Researcher: The target is nucleoside 2-deoxyribosyltransferase from Candidatus Saccharibacteria: MKILVSASMRHADKFAALQELLEAAGYQATMPQTEERLTKRQYIDEHMSRLQDSNALLLANFDDERGDGYIGASCFFEAGWAFALGKPVYALRPIDAKSPFAEDLMAIDCTVINGDMSKIKGGIDE

The starting nanobody, numbered sequentially along its chain, is: DVQLQASGGGSVQAGGSLRLSCVASQNLSIFTILGWYRQVPGSQRERVALIIEEFVYYAGSVEGRFTISRDNAKNSIYLQMNNLKPEDSAVYYCRAKGKREYWGQGTQVTVSS

Computed backbone of the complex, before any changes:
Amino acid sequence: MKILVSASMRHADKFAALQELLEAAGYQATMPQTEERLTKRQYIDEHMSRLQDSNALLLANFDDERGDGYIGASCFFEAGWAFALGKPVYALRPIDAKSPFAEDLMAIDCTVINGDMSKIKGGIDE
Amino acid sequence: DVQLQASGGGSVQAGGSLRLSCVASQNLSIFTILGWYRQVPGSQRERVALIIEEFVYYAGSVEGRFTISRDNAKNSIYLQMNNLKPEDSAVYYCRAKGKREYWGQGTQVTVSS
Repeated sequence: MKILVSASMRHADKFAALQELLEAAGYQATMPQTEERLTKRQYIDEHMSRLQDSNALLLANFDDERGDGYIGASCFFEAGWAFALGKPVYALRPIDAKSPFAEDLMAIDCTVINGDMSKIKGGIDE
Repeated sequence: DVQLQASGGGSVQAGGSLRLSCVASQNLSIFTILGWYRQVPGSQRERVALIIEEFVYYAGSVEGRFTISRDNAKNSIYLQMNNLKPEDSAVYYCRAKGKREYWGQGTQVTVSS
């Protein structure tokens, strides 16, 4: 099962650890790119291509100075794409109910795993 | 350079408990991954339990029986092992990874029927 991780690059120092956690749980994880001379549009196109090749999207919403379990506009945009492609959306940490995106994420059945990677495999009735 | 000293292994009957300890020579805050692994001769080293940030991972075979924890004041990582089974017999290694990866020298756990 291939998982694309959507996260702010400010958390890039956590990507290797998160990848190891996902691989330990038996997933193939694709992390956000840490570099590039890509335009914003080229980055979006590449990320969407990776999403199409994946089975699910994981929002790696680590706590930071913007808030606990913060989800930015770019990650929310990518969650919308995953929903449109019929791919399940997961969130690493609880989503603050006051987030401007919380209602929409709940409506598309975004599953909060709170660090329990086994919930990704169990997201289908089992 | 970081040193990890593992201890607490031993022999115990099935159903028993052991507590493993791993003392680091550096503050644990410099590491992004802390964990315990185990290895049986002739097999690959397998993950037992990890601490990554605030998240904890357990292998399915030990979930509910083992508890990983840390004590930052003592630079120590622990593995509480309850309801031990013969298949838990292995050499247990602690791991700490930040920019570099460090391993303890291992501690033998032997569980008899």

Modeller: All structures and binding changes here are computational predictions, not experimental observations.

Researcher: Judge Y57F, in the binder's CDR2: does binding drop?

Modeller: Yes, predicted binding drops, so the starting design remains the reference. The swap removes a hydroxyl, but neither design has a reliable pose, so contacts cannot explain the loss.

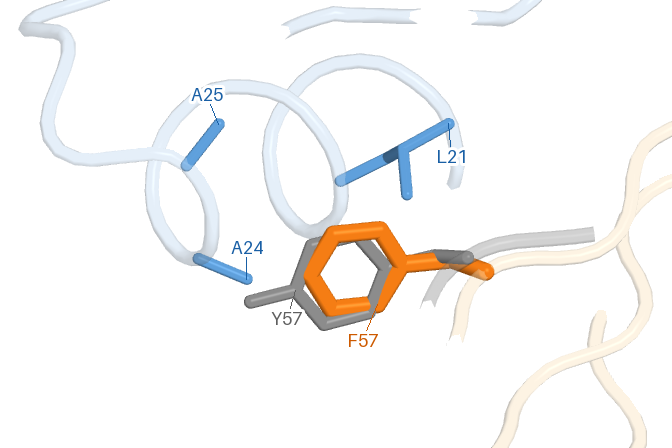
Y57F with target L21, A24 and A25, the old side chain in gray, the new in orange and target residues in blue. In every panel, a dashed line is a polar contact in that particular model; the discussion ignores those that don't recur across predictions.

Researcher: Is I52L in CDR2, with R100G in CDR3, expected to increase affinity?

Modeller: Yes, a large increase is expected, and this becomes the reference. A credible pose emerges, with L52 against a hydrophobic patch formed by the target's helical A17 and L18 and loop residue F62. G100 makes no lasting contact. Leucine may fit better, or losing arginine may help; this variant cannot separate the two.

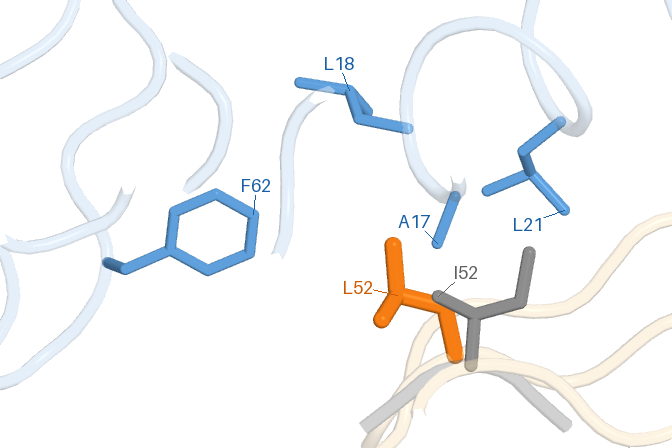
I52L with target A17, L18, L21 and F62.

Researcher: Does pairing L50V with Y57F in CDR2 gain or lose affinity?

Modeller: It loses a great deal of predicted affinity. In the reference, L50 rests on target L21, while Y57 lies against target A24 and A25 and hydrogen-bonds to the A24 backbone. The variant has no dependable pose. Valine's shorter reach and the missing hydroxyl could both contribute.

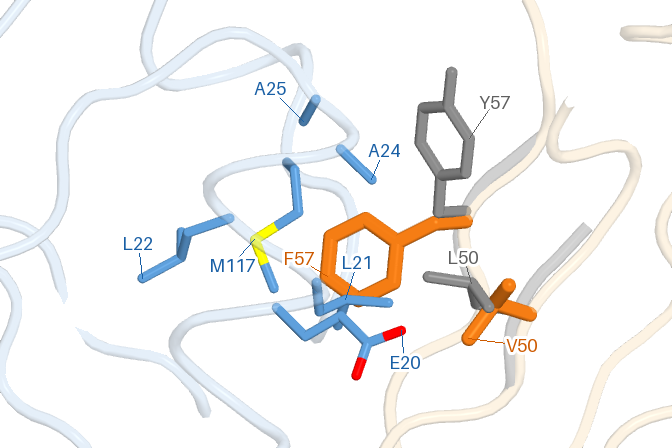
Y57F and L50V overlaid on the reference pose, with target L21, A24 and A25.

Researcher: Does Y57M retain, exceed or fall short of the reference's binding?

Modeller: It falls far short in the prediction, and its placement becomes uncertain. Methionine offers neither tyrosine's flat ring nor its hydroxyl, which probably secure the binder at target A24 and A25.

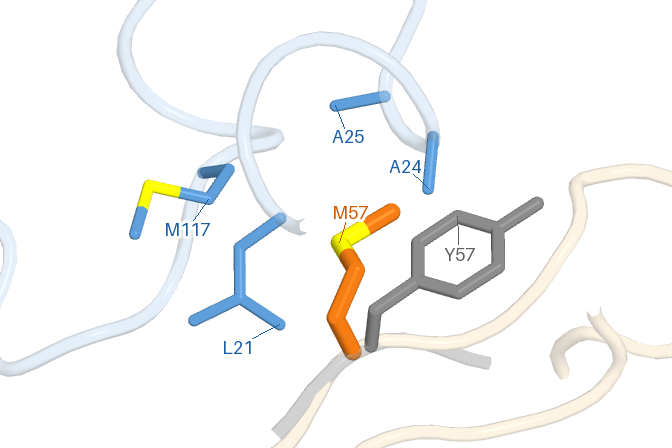
Y57M with target L21, A24, A25 and M117.

Researcher: Judge T32N in CDR1 with R95Y in CDR3: does binding drop?

Modeller: Yes, modelled binding drops sharply. Binder position 32 only grazes the target around D13 and A17, before and after. Y95 touches and hydrogen-bonds to target E20, but R95's salt bridge to it is gone, and binder E101 now sits near that like charge. The poorer charge pairing is a plausible cause, though the swaps come together.

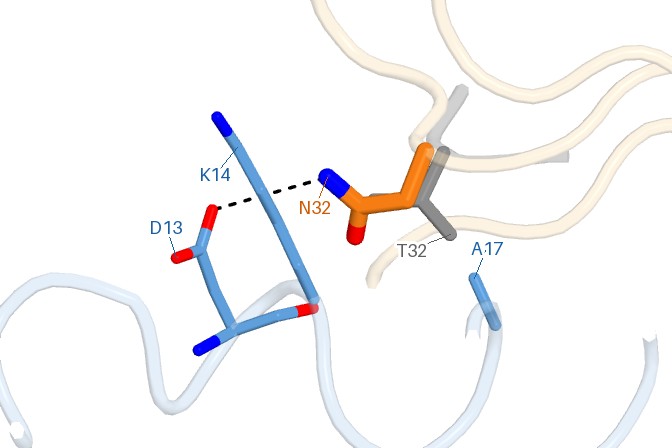
T32N with target D13, K14 and A17.

Researcher: Are E54D and F55E, both in CDR2, expected to increase affinity?

Modeller: No; a large decrease is expected, with no trustworthy pose. In the reference, E54 forms a salt bridge with target R93, and F55 nestles against target loop residues F62, L92, R93, N114 and G115. Aspartate shortens the reach, while glutamate puts charge on a partly hydrophobic surface. Either could hurt.

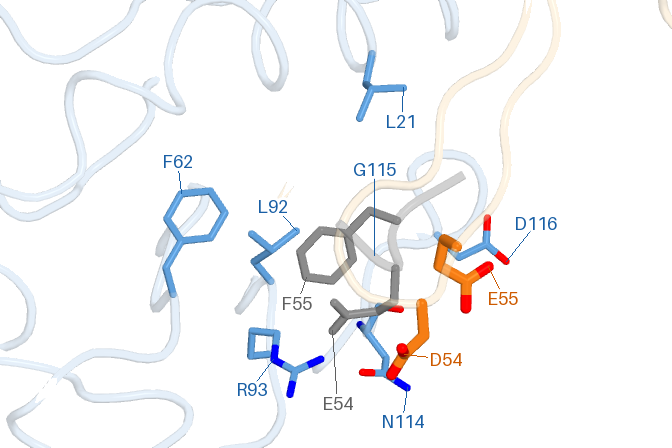
F55E and E54D with target F62, L92, R93, N114 and G115.

Researcher: Explain whether L52I, with K99S in CDR3, gains or loses affinity.

Modeller: It is predicted to lose heavily, and no clear pose remains. K99 has no stable target contact in the reference, so suspicion falls on disturbing L52's fit against target A17, L18 and F62, though this pair cannot establish that.

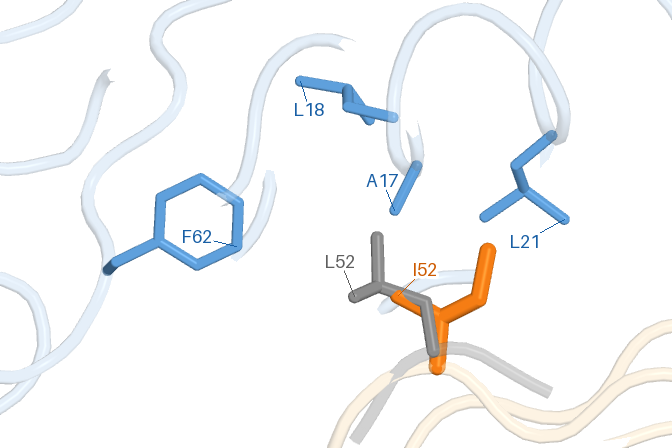
L52I with target A17, L18, L21 and F62.

Researcher: Determine whether L52S retains, exceeds or falls short of the reference.

Modeller: Its computed binding falls far short. Serine hydrogen-bonds to the target's A17 backbone and touches L21, but gives up leucine's packing. The binder shifts, making some new helix contacts while its E53 loses a salt bridge to target K14. A small polar residue seems unable to fill this patch.

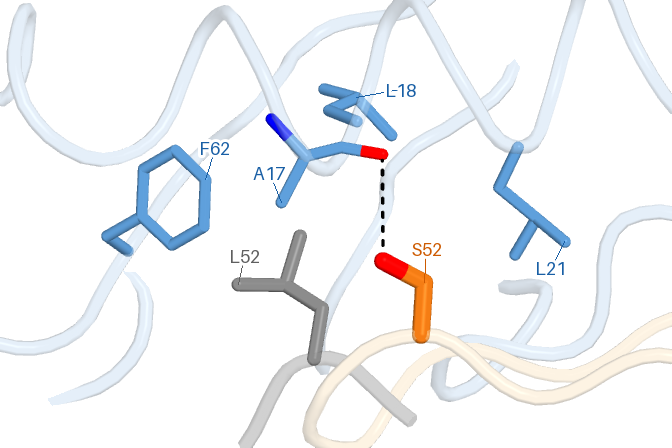
L52S with target A17, L18, L21 and F62.

Researcher: Judge L50Y with L52I: does binding drop?

Modeller: Yes, predicted binding drops steeply, leaving no convincing pose. Both leucines meet the target helix in the reference. A bulky ring could crowd target L21, and isoleucine branches closer to the backbone, which could spoil the neighbouring fit.

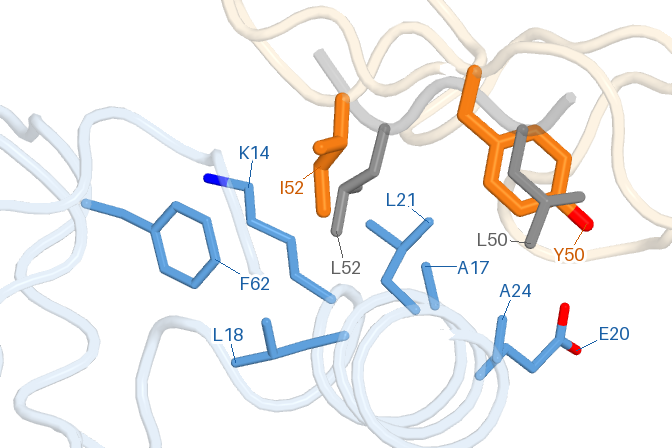
L52I and L50Y with target A17, L18, L21 and F62.

Researcher: Is L34F, in CDR1, expected to increase affinity?

Modeller: Yes, an increase is expected, and L34F joins I52L and R100G in the reference. Neither side chain consistently touches the target, so direct contacts do not explain the gain. The larger ring might support the binding loops from within.

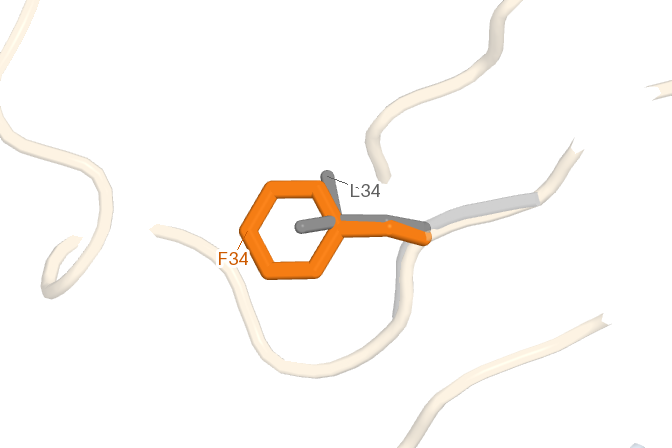
L34F, with no target residue near enough to draw.

Researcher: Does K97L, in CDR3, gain or lose affinity against that reference?

Modeller: It loses predicted affinity. Both residues merely brush target E20, but binder I33 loses its packing against E20, as does L52 against target L21. Lysine may help through its charge near the acid, or by positioning other residues.

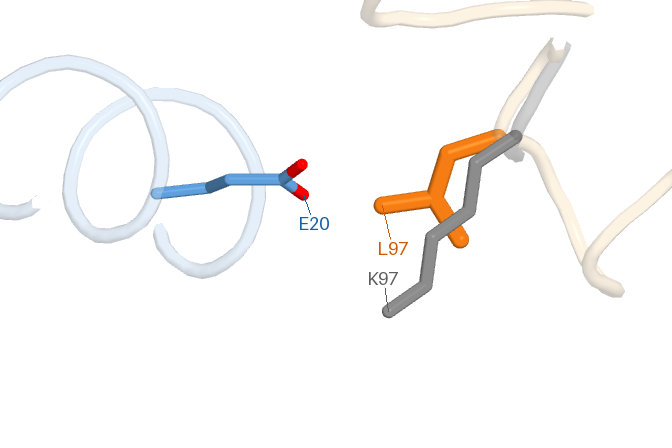
K97L with target E20.

Researcher: Does R95L alone retain, exceed or fall short of the reference's binding?

Modeller: It is predicted to fall far short. Arginine's salt bridge to target E20 disappears, and leucine finds no lasting contact. Binder K97 pairs with E20 instead, but apparently cannot replace a bridge from position 95.

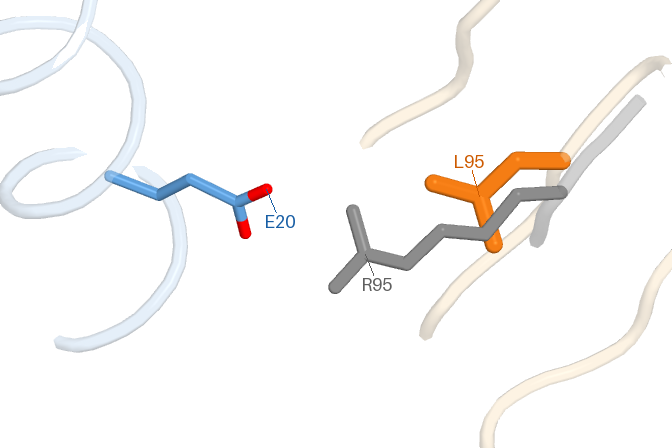
R95L with target E20.

Researcher: Judge L52I on its own: does binding drop?

Modeller: Yes, computed binding drops greatly. In this reference, L52 contacts target A17, L18, L21 and F62; isoleucine keeps only A17 and L21. Both are hydrophobic and equal in size, so shape is the likely difference, with leucine's more distant branch reaching L18 and F62.

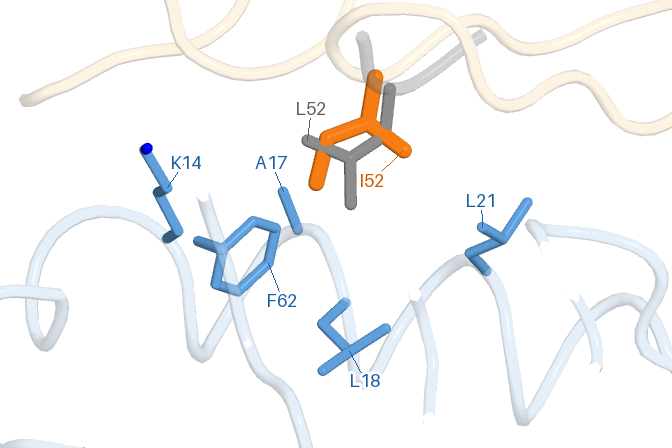
L52I with target A17, L18, L21 and F62.

Researcher: Are L50D and E53D, in CDR2, expected to increase affinity?

Modeller: No; a large decrease is expected. D50 still touches target L21 but brings negative charge near target E20. D53 keeps the salt bridge to target K14 but loses glutamate's bridge to R93 and contact with F62, presumably through shorter reach. New bridges from binder R47 and K97 to E20 do not make up for the pair.

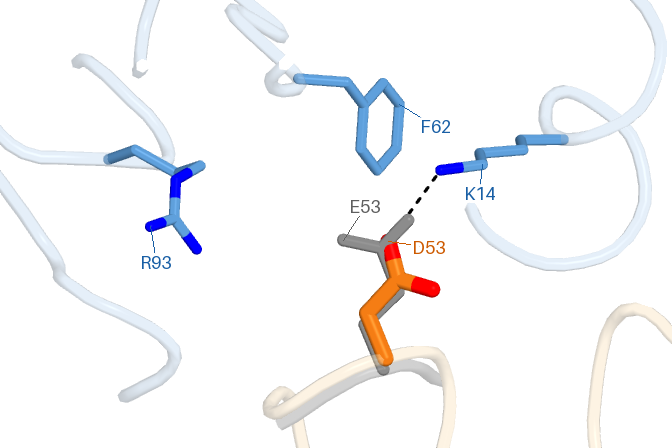
E53D with target K14, F62 and R93.

Researcher: Explain whether I33R in CDR1, with Y57L, gains or loses affinity.

Modeller: It loses much of its modelled affinity. R33 trades isoleucine's packing against target A17 and E20 for a salt bridge to E20. L57 keeps target A24 and A25 and adds L21, M117 and S118. However, the pose moves: L52 leaves target L18, and E53 leaves target K14 and F62. The new contacts seem to cost more valuable ones.

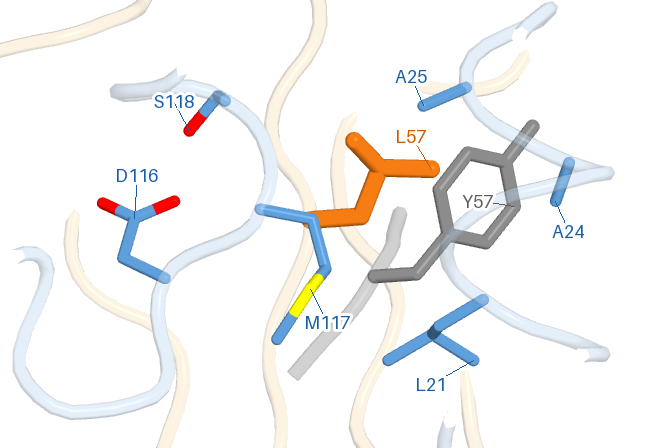
Y57L with target L21, A24, A25, M117 and S118.

Researcher: Determine whether T32D with F55Y retains, exceeds or falls short of the reference.

Modeller: Its predicted binding falls short. D32 places an acid beside the target's acidic D13. Y55 stays on target F62, L92 and G115 but exchanges R93 for M117, and binder L52 loses target L21. Repulsion, the added hydroxyl or both may be responsible.

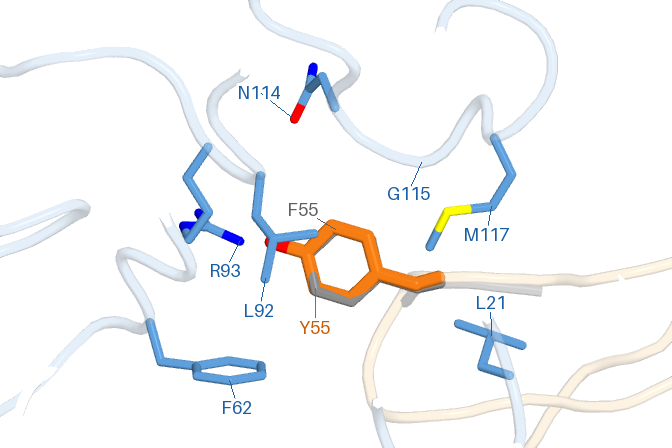
F55Y with target F62, L92, R93, G115 and M117.

Researcher: Judge L50N: does binding drop?

Modeller: Yes, it drops in the prediction. Leucine sits against target L21, whereas asparagine only skims E20 and L21. Binder R47 gains a salt bridge to E20 and Y57 reaches L21, yet hydrophobic cover from position 50 appears to be worth more.

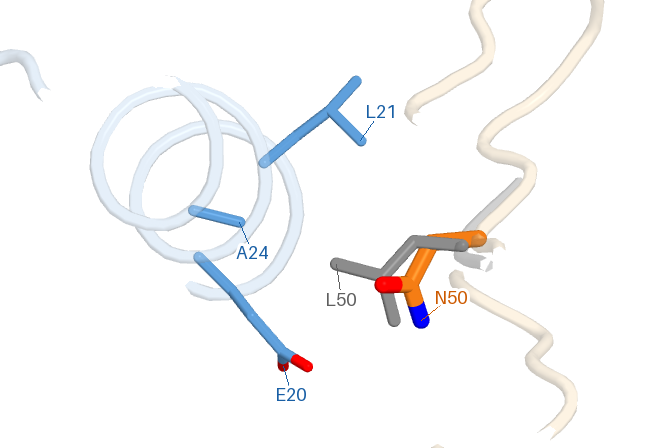
L50N with target E20, L21 and A24.

Researcher: Is E53G with R95M expected to increase affinity?

Modeller: No; a large decrease is expected, and the pose becomes unreliable. Glycine cannot make E53's salt bridges to target K14 and R93, nor methionine R95's bridge to target E20. Both losses probably matter, though their shares are unknown.

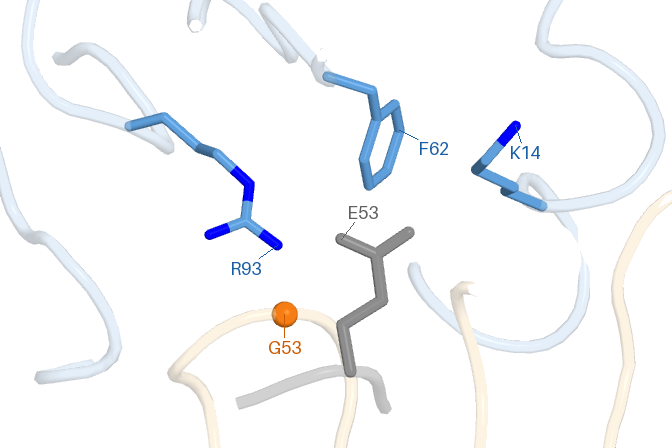
E53G with target K14, F62 and R93.

Researcher: Which design comes out best overall?

Modeller: The one carrying L34F, I52L and R100G is predicted to bind far better than the start, with moderate confidence in its interface. Its sequence is: DVQLQASGGGSVQAGGSLRLSCVASQNLSIFTIFGWYRQVPGSQRERVALILEEFVYYAGSVEGRFTISRDNAKNSIYLQMNNLKPEDSAVYYCRAKGKGEYWGQGTQVTVSS

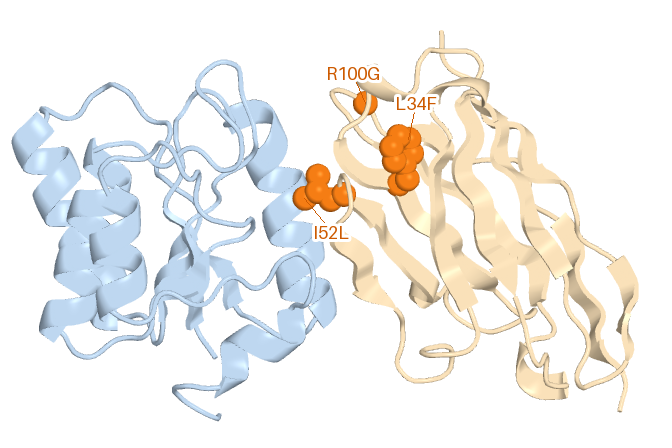
The final complex, with the target pale blue, the binder pale orange and the side chains that differ from the start as orange spheres.

Researcher: What does this target want from a binder?

Modeller: The predictions favor closely fitted hydrophobic side chains along the target helix, chiefly from CDR2. Leucine at 52 reaches target A17, L18, L21 and F62, leucine at 50 covers L21, and tyrosine at 57 lies on A24 and A25. Phenylalanine at 55 meets the target loops around F62 and L92. Binder I33 adds packing at target A17 and E20, and framework R47 at target A24.

Around that core, they favor long, charged side chains: glutamate at 53 for target K14 and R93, glutamate at 54 for R93, and arginine at 95 for E20. Phenylalanine at 34 seems to help indirectly. The evidence for binder positions 33, 53, 54, 55 and 100 is less certain, since each changes only alongside another swap.

The predictions disfavor isoleucine or serine at 52, polar residues at 50, replacing Y57, and removing the positive charge at 95 or 97. Acids near target D13 or E20 also look unhelpful, as do extra contacts gained by displacing the core.